Researcher: We start with a 65-residue minibinder against an Hpt domain-containing protein from Litoreibacter.

Target: MSDIIKLKFVERVILDPDRLVELCVSLGDAGAEELISLTMEELSCGLGRVEEAYTAQNWSIMSAEARQLSNAADHIGMQTFVTVVADVVTCVEQQDFIALSATLERLRRIADKSLNAMWDMQDIPG

Starting binder: QFLLELLANNPSLREAAEENQAELAAMSPEERERYKQRLRRRWERKYEYWARRFGGGDGRRRRRR

The predicted pose of the binder on its target:
Amino acid sequence: MSDIIKLKFVERVILDPDRLVELCVSLGDAGAEELISLTMEELSCGLGRVEEAYTAQNWSIMSAEARQLSNAADHIGMQTFVTVVADVVTCVEQQDFIALSATLERLRRIADKSLNAMWDMQDIPG
Amino acid sequence: QFLLELLANNPSLREAAEENQAELAAMSPEERERYKQRLRRRWERKYEYWARRFGGGDGRRRRRR
């Protein structure tokens, strides 16, 4: 297996255009852009709450906050983000704290990439 | 639900949704389907452009321009 393929999987995020189309149909182009921005703001704040719960070792709050992140991210089509958040929830529920630590680091990287990708895509002429 | 909560707390978002629904109601089903296909193609092109420029790169940044 080549190192190039491995690096692509680590850095790649997947966005679902069907979710974005649904938003535009519901809200119009301007409304969808506003909703996407509000959702990205909520994701940033929610990640902070997940981190606080992790530091406090409050696993029930951590799981609840992560589930809210997943719901919000799904509405704007952040497929990879949703997948990684689901893994965080699984680690918390299984009390696999070694895996949780590693998966949370992956969530931080994927969240950064996903938010930047969504921001960049809004600037692309279409 | 998250979307309902955002609509409840953001009057401009509610107004945009109501205005857009009125426009869609004036469309035939065929016009509505064509509109959806245009939106889908637009977002797919943005995603393909982004993925080519940023999805596998480590130089960052930007590209050839």
């Amino acid at each position: 297996m080549s190192d190039i393929i491995k690096l692509k999987f680590v850095e790649r995020v997947i966005l679902d255009p069907d979710r974005l189309v649904e938003l535009c149909v519901s809200l119009g182009d301007a409304g969808a852009e506003e909703l996407i921005s509000l959702t990205m703001e909520e994701l940033s704040c929610g990640l902070g709450r997940v981190e606080e719960a992790y530091t406090a070792q409050n696993w029930s709050i951590m799981s609840a906050e992560a589930r809210q992140l997943s719901n919000a991210a799904d509405h704007i089509g952040m497929q990879t983000f949703v997948t990684v958040v689901a893994d965080v929830v699984t680690c918390v529920e299984q009390q696999d704290f070694i895996a949780l630590s590693a998966t949370l680091e992956r969530l931080r990287r994927i969240a950064d990439k996903s938010l930047n990708a969504m921001w960049d895509m809004q600037d692309i002429p279409g | 639900q998250f979307l309902l909560e955002l609509l409840a707390n953001n009057p401009s978002l509610r107004e945009a949704a109501e205005e857009n629904q009125a426009e869609l109601a004036a469309m035939s089903p065929e016009e509505r389907e064509r509109y959806k296909q245009r939106l889908r193609r637009r977002w797919e092109r943005k995603y393909e452009y982004w993925a080519r420029r940023f999805g596998g790169g480590d130089g960052r940044r930007r590209r050839r321009r």

How does the binder sit?

Modeller: The structures and binding effects here are all computed, not observed. The binder's first helix lies against target Leu35, Thr39 and His75, and its second follows target Val25 to Leu35. Its third sets Trp43, Tyr47 and Trp50 around target Met121. Each trial makes swaps in the reference, meaning the best binder so far.

Researcher: Binder Asn20 hydrogen-bonds to the backbone of target Val25, and Phe54 grazes target Asp120. Tell me whether N20Q/F54Y gains or loses affinity.

Modeller: It gains a great deal of predicted affinity and becomes the reference. The longer Gln20 bonds to the target backbone at both Cys24 and Val25, while Tyr54, with its added hydroxyl, bonds to target Asp120. Either new bond could contribute.

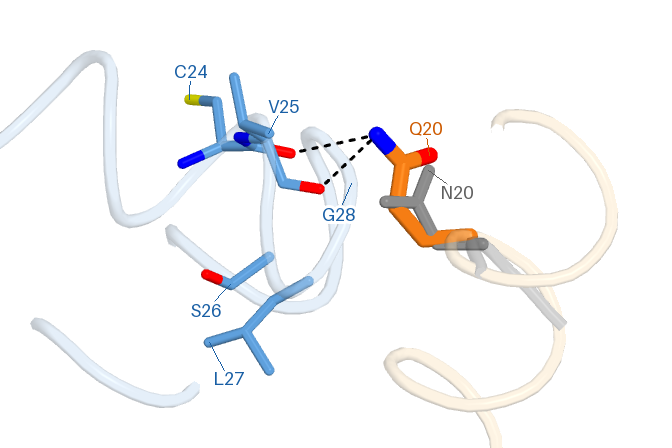
N20Q beside target Cys24 to Gly28, with the old side chain gray, the new one orange and target residues blue. Dashes in these pictures mark polar contacts in a single prediction; the text counts only contacts that most of the models share.

Researcher: Binder Ala17 skims target Ser26 and Leu27, Lys46 and Tyr49 meet target Ile124, and Tyr47 touches target Leu15 and Met121. Could A17Y/K46W/Y47F/Y49V boost binding?

Modeller: No, predicted binding falls. Tyr17 settles against target Ser26 and Leu27, but Trp46 lacks lysine's bond to the Ile124 backbone, Phe47 loses Met121, and Val49 makes no lasting contact. The third helix's losses probably outweigh the gain.

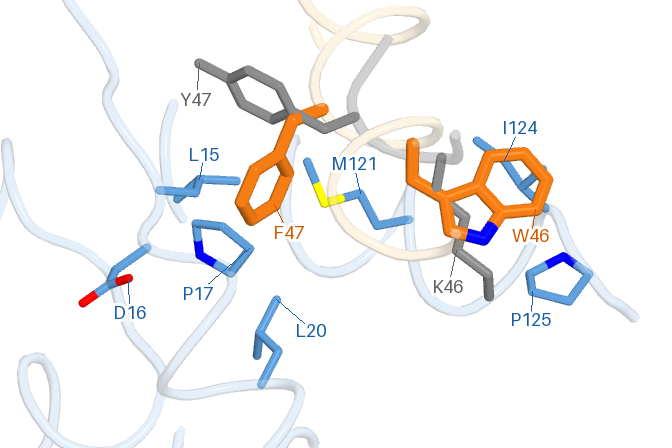
K46W and Y47F near target Leu15, Met121 and Ile124.

Researcher: Binder Asn10 brushes target Leu38, Ala17 skims target Leu27, Lys36 rests on target Val25, and Tyr54 bonds to target Asp120. Would N10S/A17L/K36Q/Y54V bind any differently from the reference?

Modeller: Yes, more weakly in the prediction. Leu17 reaches target Leu27, but Ser10 and Gln36 make only glancing contacts, and Val54 cannot hydrogen-bond through its side chain. Losing the hold on target Asp120 and Val25 may explain it.

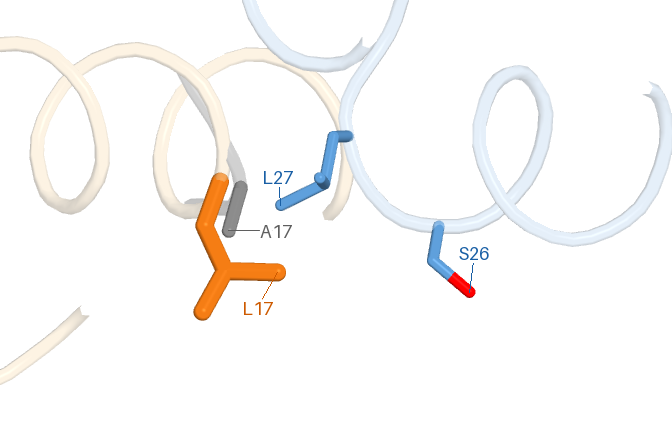
A17L beside target Ser26 and Leu27.

Researcher: Binder Phe2 touches target Thr39, Glu42 and Ala72, Leu6 meets target Leu35 and Leu38, and Leu24 and Leu39 share target Val25. Does F2Y/L6F/L24A/L39P gain or lose affinity?

Modeller: Predicted affinity drops sharply, and the binder shifts. Tyr2 bonds to target Thr39 and Phe6 adds target Glu34, but Ala24 and Pro39 loosen their contacts, and binder Leu3 and Leu13 leave target Leu35. Proline may distort the third helix, though its effect isn't isolated.

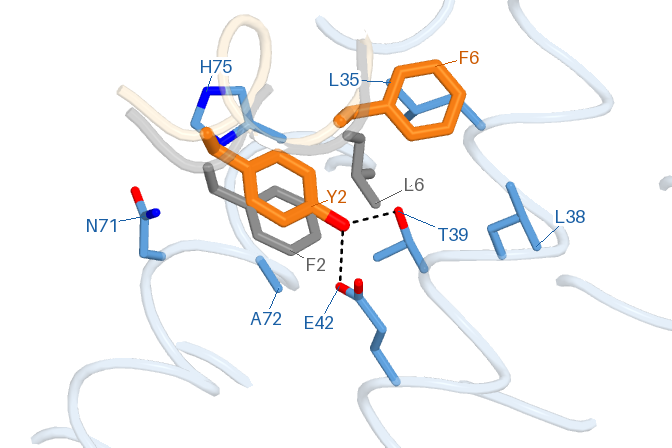
F2Y and L6F near target Leu35, Leu38, Thr39 and His75.

Researcher: Binder Gln20 bonds to the backbone of target Cys24 and Val25 and lies along Val25 to Gly28. Could Q20Y boost binding?

Modeller: Yes, predicted binding improves, making this the reference. Tyr20 covers the same stretch and keeps only the Val25 bond, so a broad ring may suit this surface better than an extra backbone bond. Binder Leu13, Ala16 and Trp43 also gain contacts, which may help.

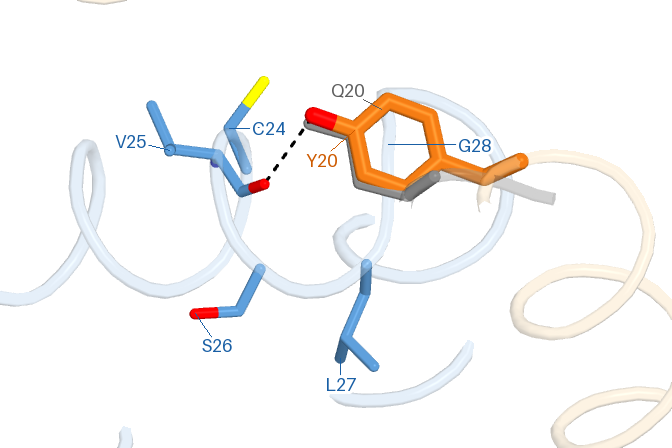
Q20Y against target Cys24 to Gly28.

Researcher: Gly57, in the binder's tail, grazes target Arg12. Would G57V bind any differently?

Modeller: No, predicted binding is essentially level, and the reference stays. Val57 finds no consistent partner, which suggests that this position contributes little.

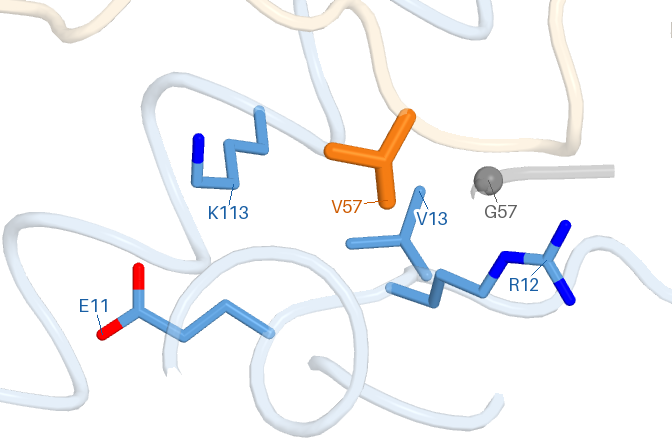
G57V near target Arg12 and Val13, with the old binder laid onto the new pose.

Researcher: Binder Phe2 touches target Thr39, Ala72 and His75, Asn10 meets target Leu38, and Tyr20 and Lys36 hold target Val25. Tell me whether F2L/N10S/Y20E/K36I gains or loses affinity.

Modeller: It loses heavily in predicted affinity. Ser10 bonds to target Glu34, but Leu2 keeps only Ala72, Glu20 drops the Val25 backbone bond, and Ile36 makes faint contact. Removing two rings may be costly, as may adding negative charge near an acidic part of the target.

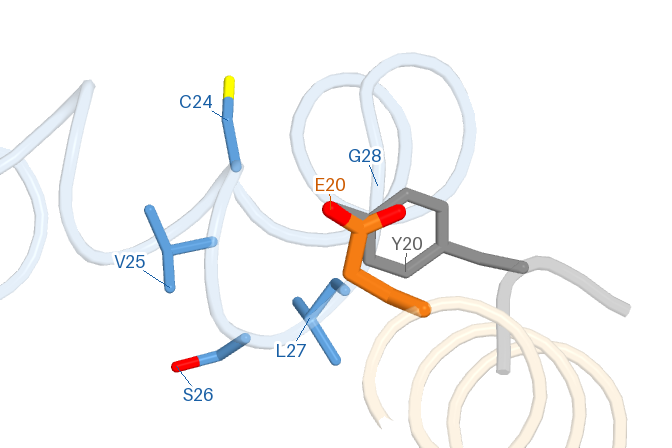
Y20E beside target Cys24 to Gly28.

Researcher: Binder Trp50 sits on target Leu15, Ala117 and Met121, and Gly55's backbone bonds to target Arg12. Could W50L/G55Q boost binding?

Modeller: No, binding is predicted to be far weaker. Leu50 leaves target Leu15 while picking up Asp120 and Ile124, and Gln55 trades the Arg12 bond for contact with target Val13 and Ile14. Leucine may fill this hydrophobic patch poorly, though either swap could be responsible.

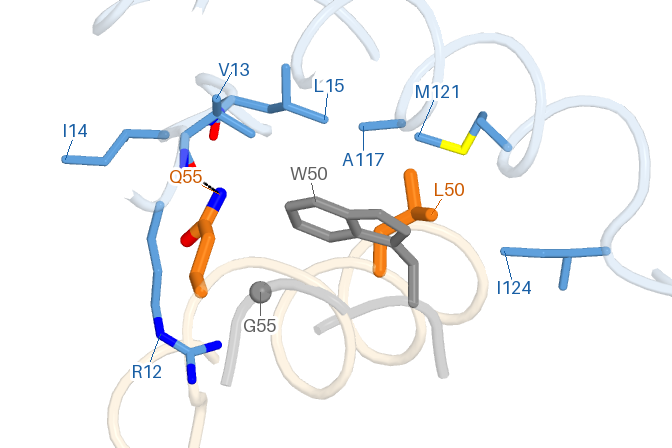
W50L and G55Q near target Arg12 to Leu15, Ala117 and Met121.

Researcher: Binder Phe2 touches target Thr39, Asn9 has no regular partner, and Tyr49 meets target Ile124. Tyr47 rests on target Leu15 and Pro17, bonding to the Leu15 backbone. Would F2Y/N9R/Y47I/Y49R bind any differently?

Modeller: No, it is predicted to bind about equally, so the reference stands. Tyr2 bonds to target Thr39, Arg9 forms a salt bridge with target Glu42, and Arg49 bonds to the backbone of target Pro125. Ile47 loses Leu15, so gains and losses may cancel.

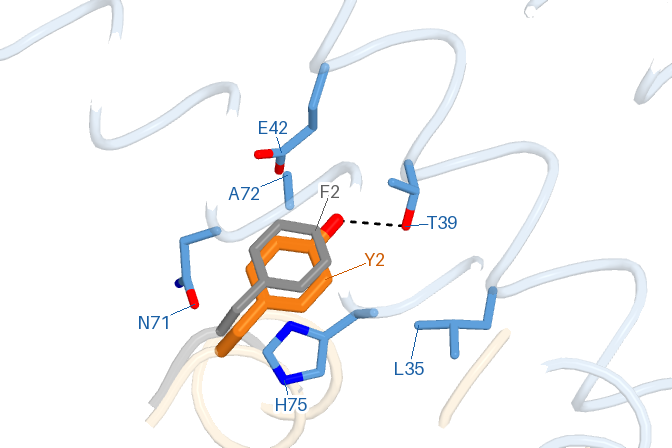
F2Y among target Thr39, Glu42, Ala72 and His75.

Researcher: Back to binder Trp50, on target Leu15, Ala117 and Met121. Does W50M alone gain or lose affinity?

Modeller: It loses a lot of predicted affinity. Met50 touches the same residues, so the list of partners doesn't explain the drop. A thin, flexible chain probably buries less surface than tryptophan's rigid rings, which would also fit the leucine result.

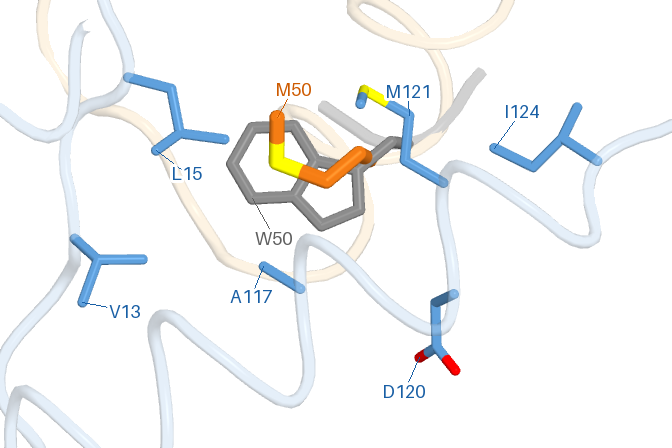
W50M against target Leu15, Ala117 and Met121.

Researcher: Binder Leu13 nestles among target Gly31, Glu34, Leu35 and Leu38. Ala16 touches target Ala30, Leu39 meets target Cys24, and Lys46 bonds to the backbone of target Gln122. Could L13S/A16K/L39E/K46L boost binding?

Modeller: No, predicted binding is far worse, and the binder cannot be placed reliably, so its new contacts are unknown. Making two interface leucines polar plausibly removes hydrophobic support, but no single swap can be blamed.

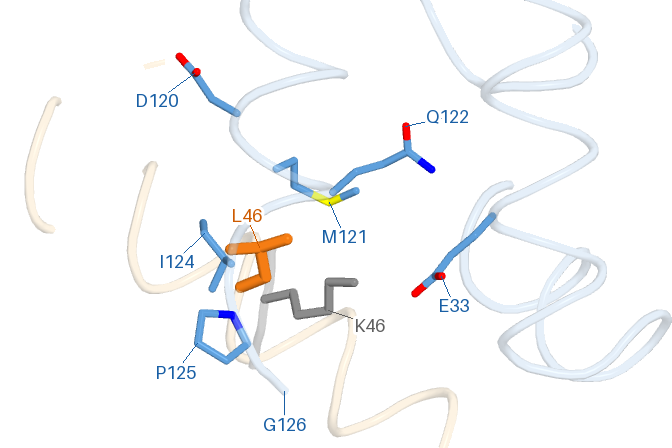
K46L near target Gln122, Ile124 and Gly126, with the variant laid onto the earlier design's pose.

Researcher: Binder Asn10 and Leu13 share target Leu38, while Ala16 and Lys46 have the partners just described. Would N10K/L13R/A16N/K46I bind any differently?

Modeller: Yes, far more weakly by prediction, again with no trustworthy placement. Both this variant and the previous one make position 13 polar, enlarge Ala16 and remove Lys46's amine, so any of those changes could matter.

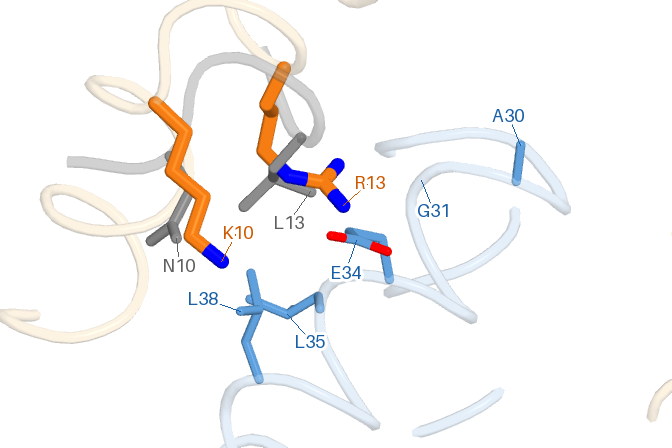
L13R and N10K near target Glu34, Leu35 and Leu38, with the variant laid onto the earlier design's pose.

Researcher: Binder Tyr47 bonds to the backbone of target Leu15 and touches Pro17. Tell me whether Y47I alone gains or loses affinity.

Modeller: The predicted loss is large. Ile47 contacts target Pro17, Leu20 and Met121, but hydrophobic contact apparently cannot replace tyrosine's reach and hydroxyl. This suggests that F2Y, N9R and Y49R collectively compensate for it in the earlier combination.

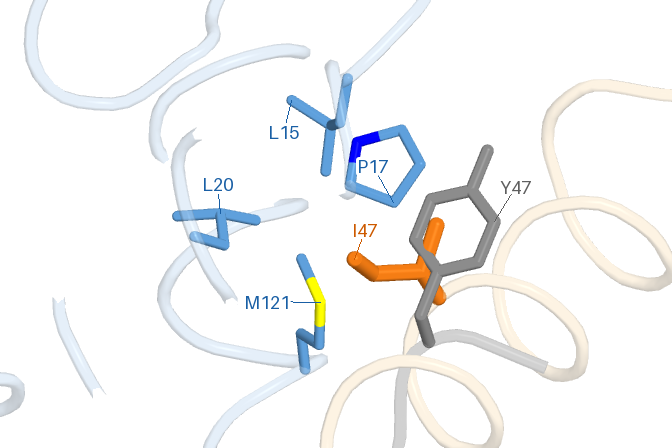
Y47I among target Leu15, Pro17, Leu20 and Met121.

Researcher: Binder Phe2 touches target Thr39, Ala72 and His75, Leu3 meets target Leu35, Gly56 brushes target Arg12, and Arg62 has no lasting partner. Could F2Y/L3Q/G56V/R62Y boost binding?

Modeller: Yes, predicted binding improves, and this becomes the reference. Tyr2 and Gln3 keep the old contacts while adding hydrogen bonds to target Thr39 and His75, respectively. Tyr62 lies against target Pro17 and Asp18, whereas Val56 only skims target Val13. Adding bonds without sacrificing packing probably helps, but the credit cannot be divided.

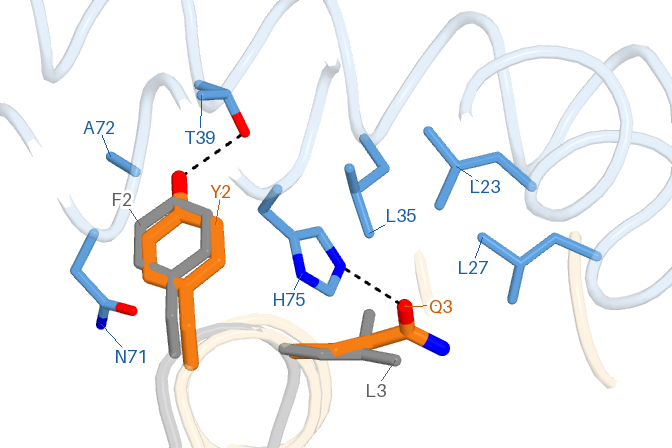
F2Y and L3Q near target Leu35, Thr39, Ala72 and His75.

Researcher: Binder Tyr2 bonds to target Thr39, Arg42 forms a salt bridge with target Asp29, Tyr49 touches target Ile124, and Arg53 has no regular contact. Would Y2D/R42P/Y49D/R53E bind any differently?

Modeller: Yes, it is expected to bind far more weakly. Asp2 and Pro42 hardly reach the target, and both Arg42's bridge and binder Trp43's bond to Asp29 disappear. Asp49 keeps Ile124, and Glu53 stays free. Lost contacts, proline in a helix and acids facing an acidic target could all contribute.

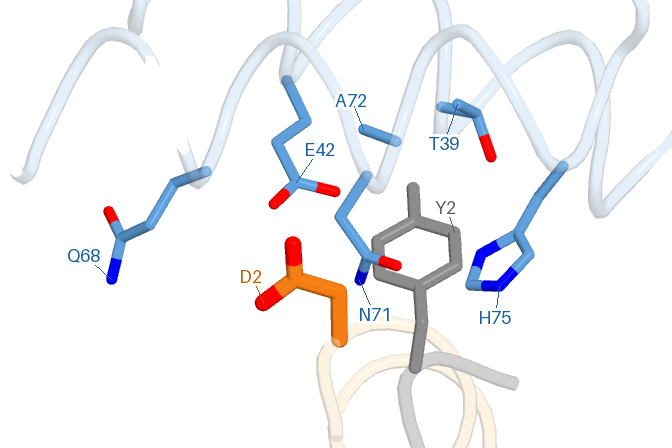
Y2D near target Thr39, Asn71, Ala72 and His75.

Researcher: Binder Leu39 rests on target Cys24. Does L39F gain or lose affinity?

Modeller: Predicted affinity falls steeply, although Phe39 keeps Cys24 and adds target Gly28 and Asp29. Binder Trp43 loses target Ala32, and Lys46 loses packing against target Gln122 and Gly126. The bulkier ring may unseat its neighbours along the helix.

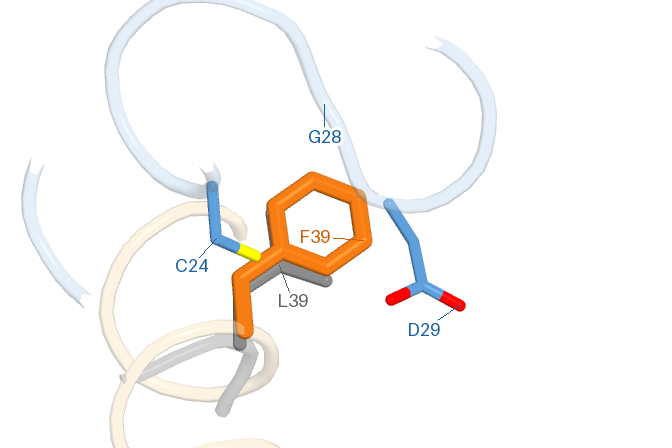
L39F beside target Cys24, Gly28 and Asp29.

Researcher: Which design is best overall?

Modeller: The one carrying F2Y/L3Q/N20Y/F54Y/G56V/R62Y. It is predicted to bind far better than the start, with a confidently modelled interface.

Final binder: QYQLELLANNPSLREAAEEYQAELAAMSPEERERYKQRLRRRWERKYEYWARRYGVGDGRRYRRR

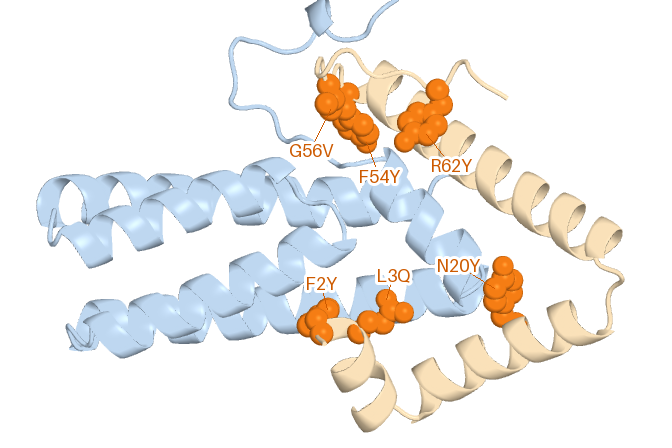
The final complex, with the target pale blue, the binder pale orange and side chains that differ from the start as orange spheres.

Researcher: What does this target want from a binder?

Modeller: The predictions favor aromatic residues at particular sites. Single swaps support binder Trp50 on target Leu15, Ala117 and Met121, Tyr47 bonding to the Leu15 backbone, and Tyr20 along target Val25 to Gly28. At binder position 39, they favor leucine over phenylalanine.

With less certainty, grouped swaps support Tyr2, Gln3 and Tyr54 as hydrogen-bond partners for target Thr39, His75 and Asp120. They also point to hydrophobic Leu13, Arg42 opposite target Asp29, and Lys46 by the target's C-terminal backbone. Binder Trp43 makes broad contact but is untested.

The predictions argue against shrinking the rings at 47 and 50 and, more tentatively, against prolines in the third helix, added acids, and polar replacements for Leu13 or Leu39.